Researcher: The target is a SWIM-type domain-containing protein from an uncultured Caudovirales phage, possibly just one domain of it.

Its sequence is: MKGAPSMPDWRTLQLFLENDGVHEVEADSEDYQKMRCTCPMYKSGRRCKHMRYVRKRLEENGGTYSIQIPSEVADDVVVSAMKDPAVFRQFIIDHAKIEVIE

The starting 94-residue minibinder is: QKEKIISVLKKIKNYKPFDFGLGKNKNKNIEENYFFKTEKGFYLLFEKKNGKYLLFGFIYKKESEISLHIIFIEAKSEEEALEKLKEKIEKILQ

Backbone model:
């Protein structure tokens, strides 16, 4: 795959709670301006409020996205999640604060 | 590589790395990663992927919460990437 159009390496940044369930915004690790969301608005090809929220925070913080996690989460759990993207996604699902946009 | 990263991190105000480990790559697209622990519970994972430099996470512990900072860095050299990393961490810690 090197040298071909790259497949994004999606990293989960934020979960959002909506009436129809929980939605996930992901960004490409090599280019955070490449984002996707699981919500129906995004899947229909429209710009969604979840992506706007994440993009705004990234731009305001110069490419940094900050997530709050309960302090009782063990250090070794956090470190393990940082080493493996699939574990990281599950870690965000299990522990990260879920946002609500009005 | 490791020594350069440690050198840059030691310049960061209020950051004293004293526990150091190298993580093994579990992601096929990651060329290198590093993590550090400080006496204040800071953790840093520095990933190198496809010749680019990425920081996947910087962790800052407070009494009641853990702040996980995912820092995207695009740079053309290791030196540029480490300088950007230092700047971003200093901003977080101020």
């Amino acid at each position: 795959m090197k040298g071909a159009p790259s497949m994004p390496d999606w990293r989960t940044l934020q979960l959002f709670l909506e009436n129809d369930g929980v939605h996930e915004v992901e960004a490409d690790s090599e280019d955070y301006q490449k984002m996707r969301c699981t919500c129906p608005m995004y899947k229909s090809g429209r710009r969604c409020k979840h992506m706007r929220y994440v993009r705004k925070r990234l731009e305001e913080n110069g490419g940094t996205y900050s997530i709050q996690i309960p302090s009782e989460v063990a250090d070794d759990v956090v470190v393990s999640a940082m080493k493996d993207p699939a574990v990281f996604r599950q870690f965000i699902i299990d522990h990260a604060k879920i946002e609500v946009i009005e | 590589q490791k020594e350069k990263i440690i050198s840059v991190l030691k310049k960061i105000k209020n950051y004293k790395p004293f526990d150091f480990g190298l993580g093994k790559n579990k992601n096929k697209n990651i060329e290198e990663n590093y993590f550090f622990k400080t006496e204040k519970g800071f953790y840093l994972l520095f990933e190198k992927k496809n010749g680019k430099y990425l920081l996947f996470g910087f962790i800052y512990k407070k009494e009641s919460e853990i702040s996980l900072h995912i820092i995207f860095i695009e740079a053309k050299s290791e030196e540029e990437a480490l300088e950007k990393l230092k700047e971003k961490i200093e901003k977080i810690l101020q």

What is the site like?

Modeller: It combines an exposed strand edge, around target Y65 to I69, with a hydrophobic patch that includes target V78, V79, M82 and F88. The binder's fifth strand pairs with that edge. All structures and binding outcomes here come from computation, with nothing measured. Each trial mutates the parent, meaning the best binder so far.

Researcher: How is the thermodynamic favourability of binding affected by K49R?

Modeller: It is predicted to be essentially unaffected, so the parent stays. On the binder's third strand, either residue forms a salt bridge with target D9 while lying near the like charge of target R11. Arginine trades a hydrogen bond to target S29 for simple packing, but the conserved charge probably makes the two similar.

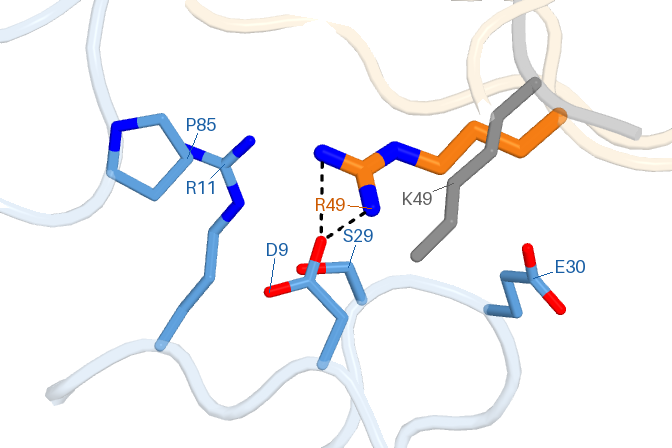
K49R is shown near target D9, R11, S29 and E30, with the old side chain gray, the new one orange and target residues blue. Each close-up shows one of several predicted models, with close polar atoms joined by dashes; the text follows the consensus of the predictions, so the two can differ.

Researcher: Predict the consequence of F56V+F72Y for target engagement.

Modeller: Probably much weaker engagement, so both are dropped. In the parent, F56 on the fourth strand rests against target R11, M82 and F88, and F72 on the fifth against target S29, Y32, L58 and G63. The variant cannot be placed reliably on the target. Valine may leave a cavity, or the tyrosine hydroxyl may fit poorly, but the effects cannot be separated.

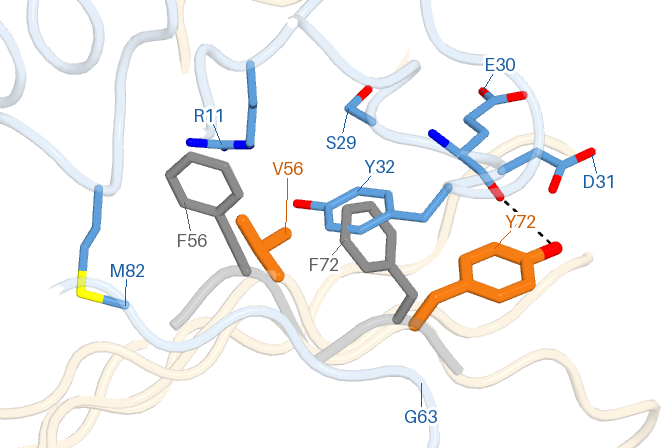
F56V+F72Y is shown with target R11, S29, Y32, G63 and M82.

Researcher: True or false: compared with the parent, I6L+K49R changes binding very little.

Modeller: False; predicted binding improves, and both mutations enter the parent. Binder position 6, in the first helix, has no lasting target contact with either residue, and R49 keeps the bridge to target D9. Since K49R alone is neutral, I6L seems to matter, by itself or in combination. It may adjust the binder's internal packing, though the contacts do not explain the gain.

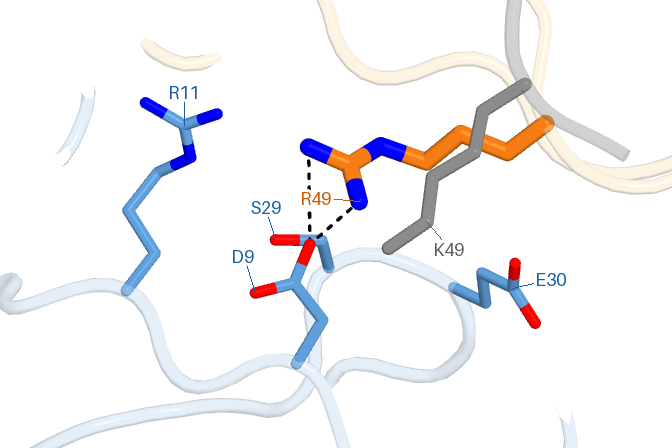
K49R is shown with target D9, R11, S29 and E30.

Researcher: What's the binding verdict on K26R+K88R?

Modeller: Indifferent: no real change is predicted, and neither is kept. In a binder loop, K26 forms a salt bridge with target D84, which R26 only grazes. In the binder's second helix, R88 retains lysine's hydrogen bond to the target G62 backbone and adds one to target T64. The loss and gain may cancel.

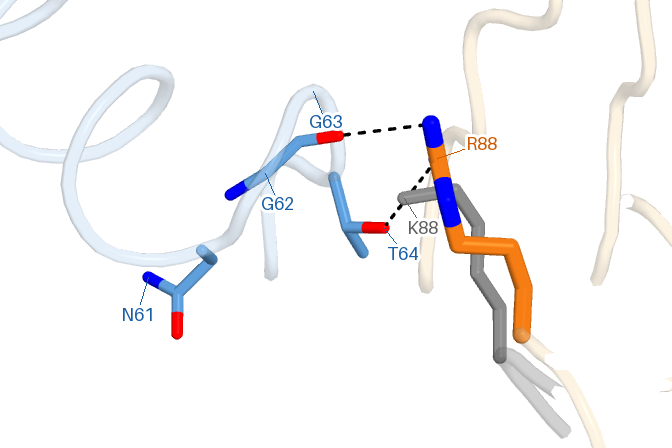
K88R is shown with target N61, G62, G63 and T64.

Researcher: Might the Y43W variant be expected to bind the target more poorly?

Modeller: Yes, poorer binding is expected, so tyrosine stays. Both rings reach from the binder's third strand to target D75 and V79, so the larger indole finds no new partner. Its bulk may shift the fit, as binder F72 stops packing against target G63 while binder I70 picks up target I67.

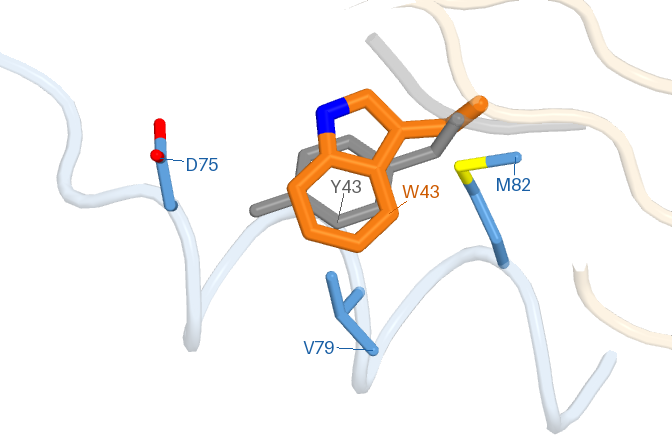
Y43W is shown with target D75, V79 and M82.

Researcher: How does N33E+Y60N affect the thermodynamic favourability of binding?

Modeller: It goes up in the prediction, and both are carried forward. Neither binder position, 33 in the second strand or 60 in a loop, holds a steady target contact before or after. Elsewhere, binder L45 and I71 gain packing on target K83 and T64 respectively, while binder E47 loses its bridge to target R11. These shifts offer no clear explanation, and neither mutation can take sole credit.

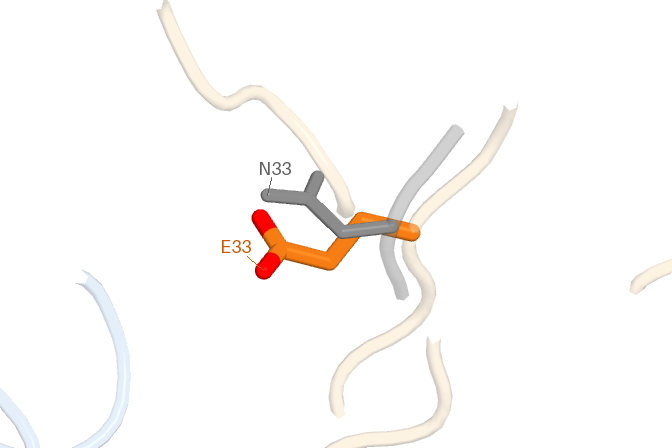
N33E is shown with no target residue close enough to draw.

Researcher: Predict the consequence of F35L for target engagement.

Modeller: Probably stronger engagement, and L35 joins the parent. On the binder's second strand, F35 leans on target V79, whereas leucine only brushes target V79 and M82. Meanwhile binder F56 regains target R11 and M82, and binder L54 regains target S29, although binder I59 and K61 lose contacts. The smaller side chain may let the sheet settle better.

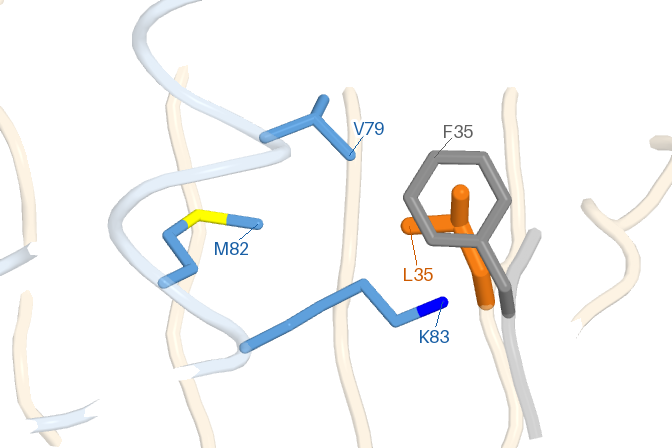
F35L is shown with target V79, M82 and K83.

Researcher: True or false: N27V+S67Q makes little difference to the parent's binding.

Modeller: False; modelled binding deteriorates sharply, and the parent stands. Binder N27, in a loop, hydrogen bonds to target D9, which valine's side chain cannot do. Binder S67, on the fifth strand, hydrogen bonds to target Q68, but the longer glutamine merely skims target I67. Binder Y43 also loses its hold on target D75. Either mutation could be responsible.

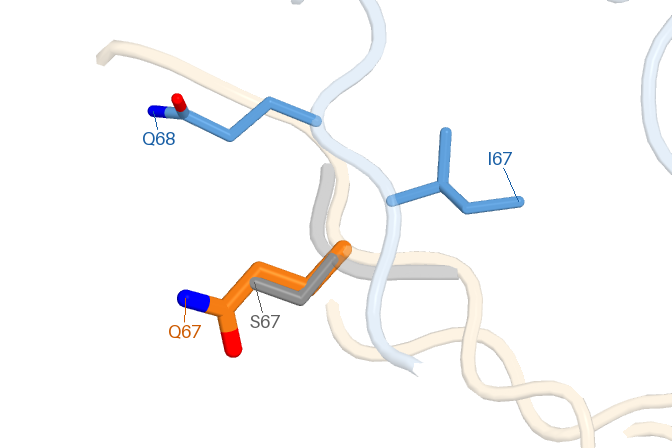
S67Q is shown with target I67 and Q68.

Researcher: What's the binding verdict on N25I+S67D?

Modeller: Unfavourable: much weaker binding is predicted, so neither is kept. The binder's loop residue N25 hydrogen bonds to the backbone of target K83, while isoleucine makes no stable contact. Binder D67 loses serine's bond to target Q68. Both polar links disappear together, so this trial alone cannot divide the blame.

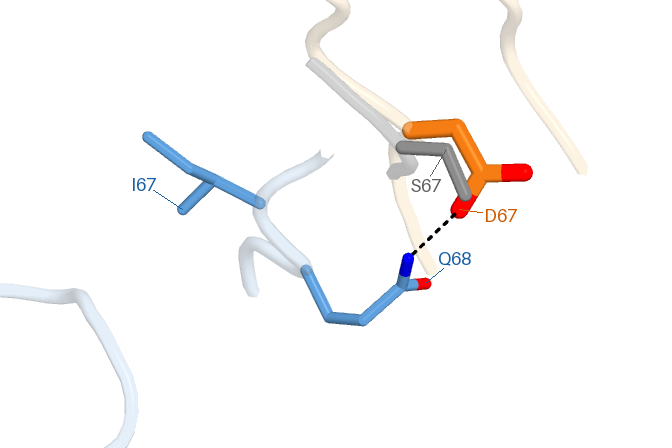
S67D is shown with target I67 and Q68.

Researcher: Might Y43F+R49E be expected to bind more poorly?

Modeller: Yes, far poorer binding is expected, and the pair is discarded. In this parent, Y43 hydrogen bonds to target D75 and packs against target D75 and V79. Phenylalanine lacks the hydroxyl and keeps none of those contacts. R49E reverses the charge facing target D9 and removes that salt bridge. Both are plausible costs, which a new bridge from binder E33 to target K83 apparently cannot offset.

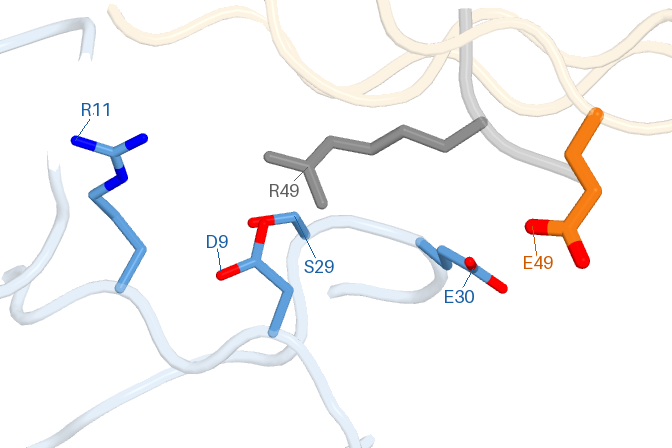
R49E is shown with target D9, R11, S29 and E30.

Researcher: How is the thermodynamic favourability of binding affected by S67D alone?

Modeller: It is computed to go down, so serine stays. Aspartate makes only glancing contact with target I67 and Q68, and the hydrogen bond to Q68 is gone. Glutamine loses that bond too, suggesting that a small hydroxyl suits this strand position. The drop is milder than with N25I+S67D.

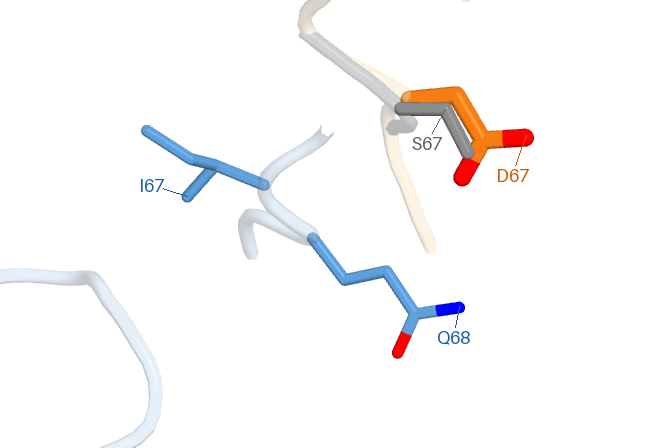
S67D is shown beside target I67 and Q68.

Researcher: Predict what K86E does to target engagement.

Modeller: Probably much weaker engagement, so lysine is retained. Neither residue at this position in the binder's second helix touches the target consistently. Binder N60, which in the current parent hydrogen bonds to the backbone of target S71 and V73, loses those bonds, while binder S64 gains bonds to target S71. The charge reversal may act indirectly, but local contacts do not explain it.

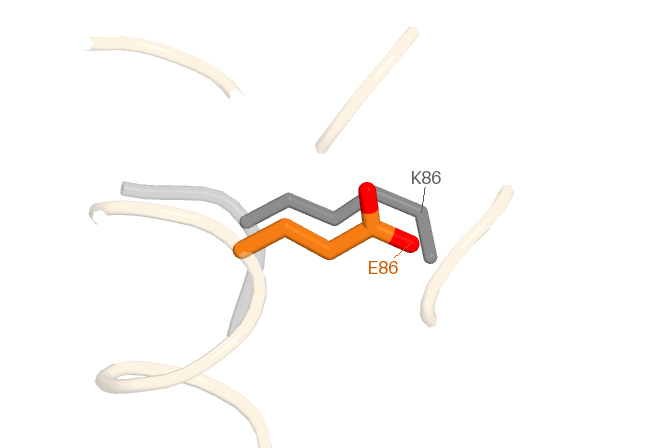
K86E is shown with no target residue near enough to draw.

Researcher: True or false: compared with the parent, N25I alone changes binding very little.

Modeller: False; predicted binding deteriorates greatly, and asparagine stays. The isoleucine side chain cannot hydrogen bond to the target K83 backbone, and binder F58 also comes away from target D75 and V78. Binder N25 may therefore be an anchor that helps seat the sheet. Its loss could explain much of the N25I+S67D result.

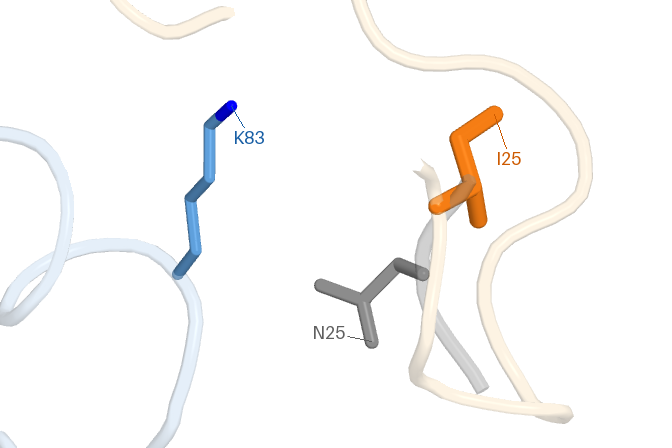
N25I is shown with target K83.

Researcher: What's the binding verdict on E65H+I71Q?

Modeller: Unfavourable: far weaker binding is expected, and the parent is unchanged. The binder's loop residue E65 forms a salt bridge with target K97, whereas histidine lies against target Q68. On the binder's fifth strand, Q71 keeps isoleucine's packing on target T64 and adds hydrogen bonds to it and to the target G62 backbone. Binder N60 also lets go of target S71. The losses may outweigh the new bonds, but neither mutation is isolated.

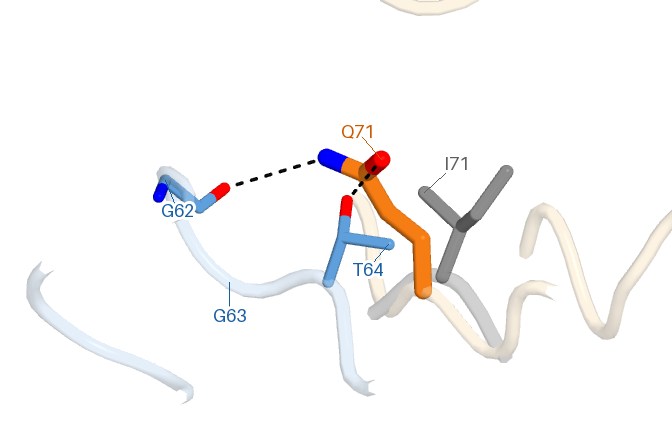
I71Q is shown with target G62, G63 and T64.

Researcher: Might the I66V+I70M variant bind more poorly?

Modeller: Yes, poorer binding is predicted, so both isoleucines remain. These positions on the binder's fifth strand keep their backbone pairing with target I69 and Y65. Binder V66 still packs against target I69 and S71, and binder M70 adds target Y65 to its existing partners L13, I67 and F88. Those contacts do not explain the decline, though valine's smaller size or methionine's flexibility might loosen the fit.

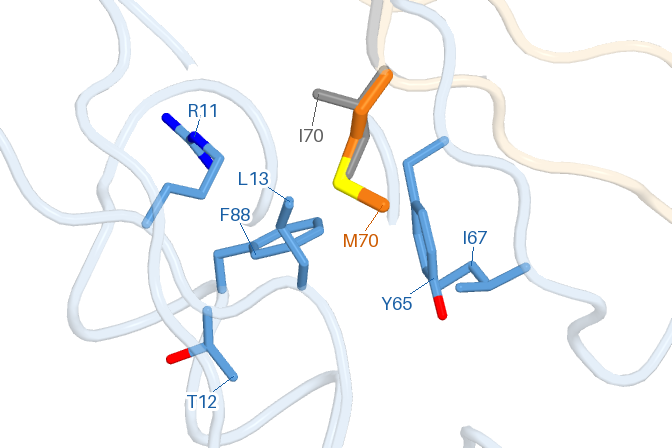
I70M is shown with target L13, Y65, I67 and F88.

Researcher: How does S64E affect the thermodynamic favourability of binding?

Modeller: It is predicted to stay about the same, so the mutation is not adopted. Serine and glutamate in this binder loop both make only marginal contact with target S71, so the added charge probably faces solvent.

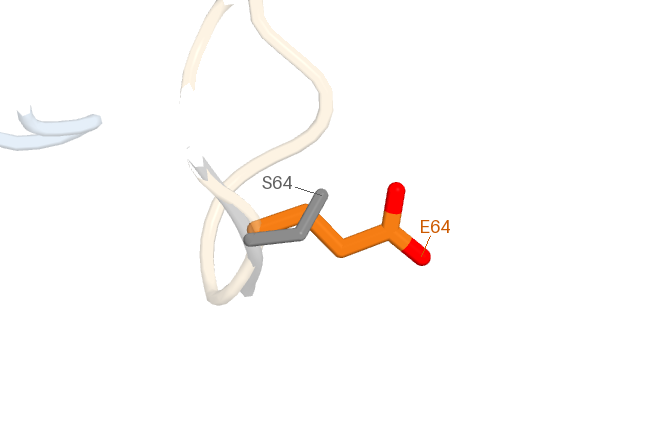
S64E is shown with no target residue close enough to draw.

Researcher: Which design comes out best overall?

Modeller: The one carrying I6L+N33E+F35L+K49R+Y60N. Its predicted binding is far better than the starting design's, and its interface is modelled with confidence.

Its sequence is: QKEKILSVLKKIKNYKPFDFGLGKNKNKNIEEEYLFKTEKGFYLLFEKRNGKYLLFGFINKKESEISLHIIFIEAKSEEEALEKLKEKIEKILQ

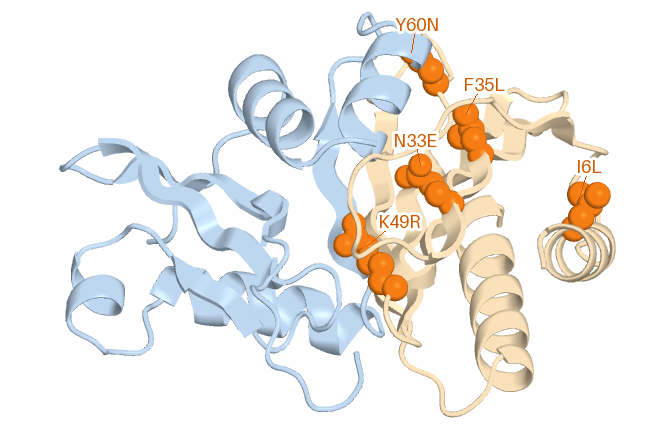
The whole final complex is shown with the target pale blue, the binder pale orange and side chains that differ from the start as orange spheres.

Researcher: What does this target want from a binder?

Modeller: The predictions favour a strand that pairs with the target's edge through the backbones of binder I66, L68, I70 and F72. Their hydrophobic side chains pack against the target, as do binder L45, F56 and F58, while leucine is preferred to phenylalanine at binder position 35.

Around that core, they favour well-matched polar groups, most clearly binder N25 for the target K83 backbone and binder S67 for target Q68. Paired mutations suggest, less firmly, keeping binder N27 and a positive residue at 49 for target D9, binder Y43's hydroxyl for target D75, and binder E65 for target K97.

They disfavour removing those links, putting tryptophan at binder position 43, and the core changes F56V+F72Y and I66V+I70M. Positions away from the interface count too: the predictions favour keeping binder L6 alongside R49, and avoiding glutamate at binder position 86.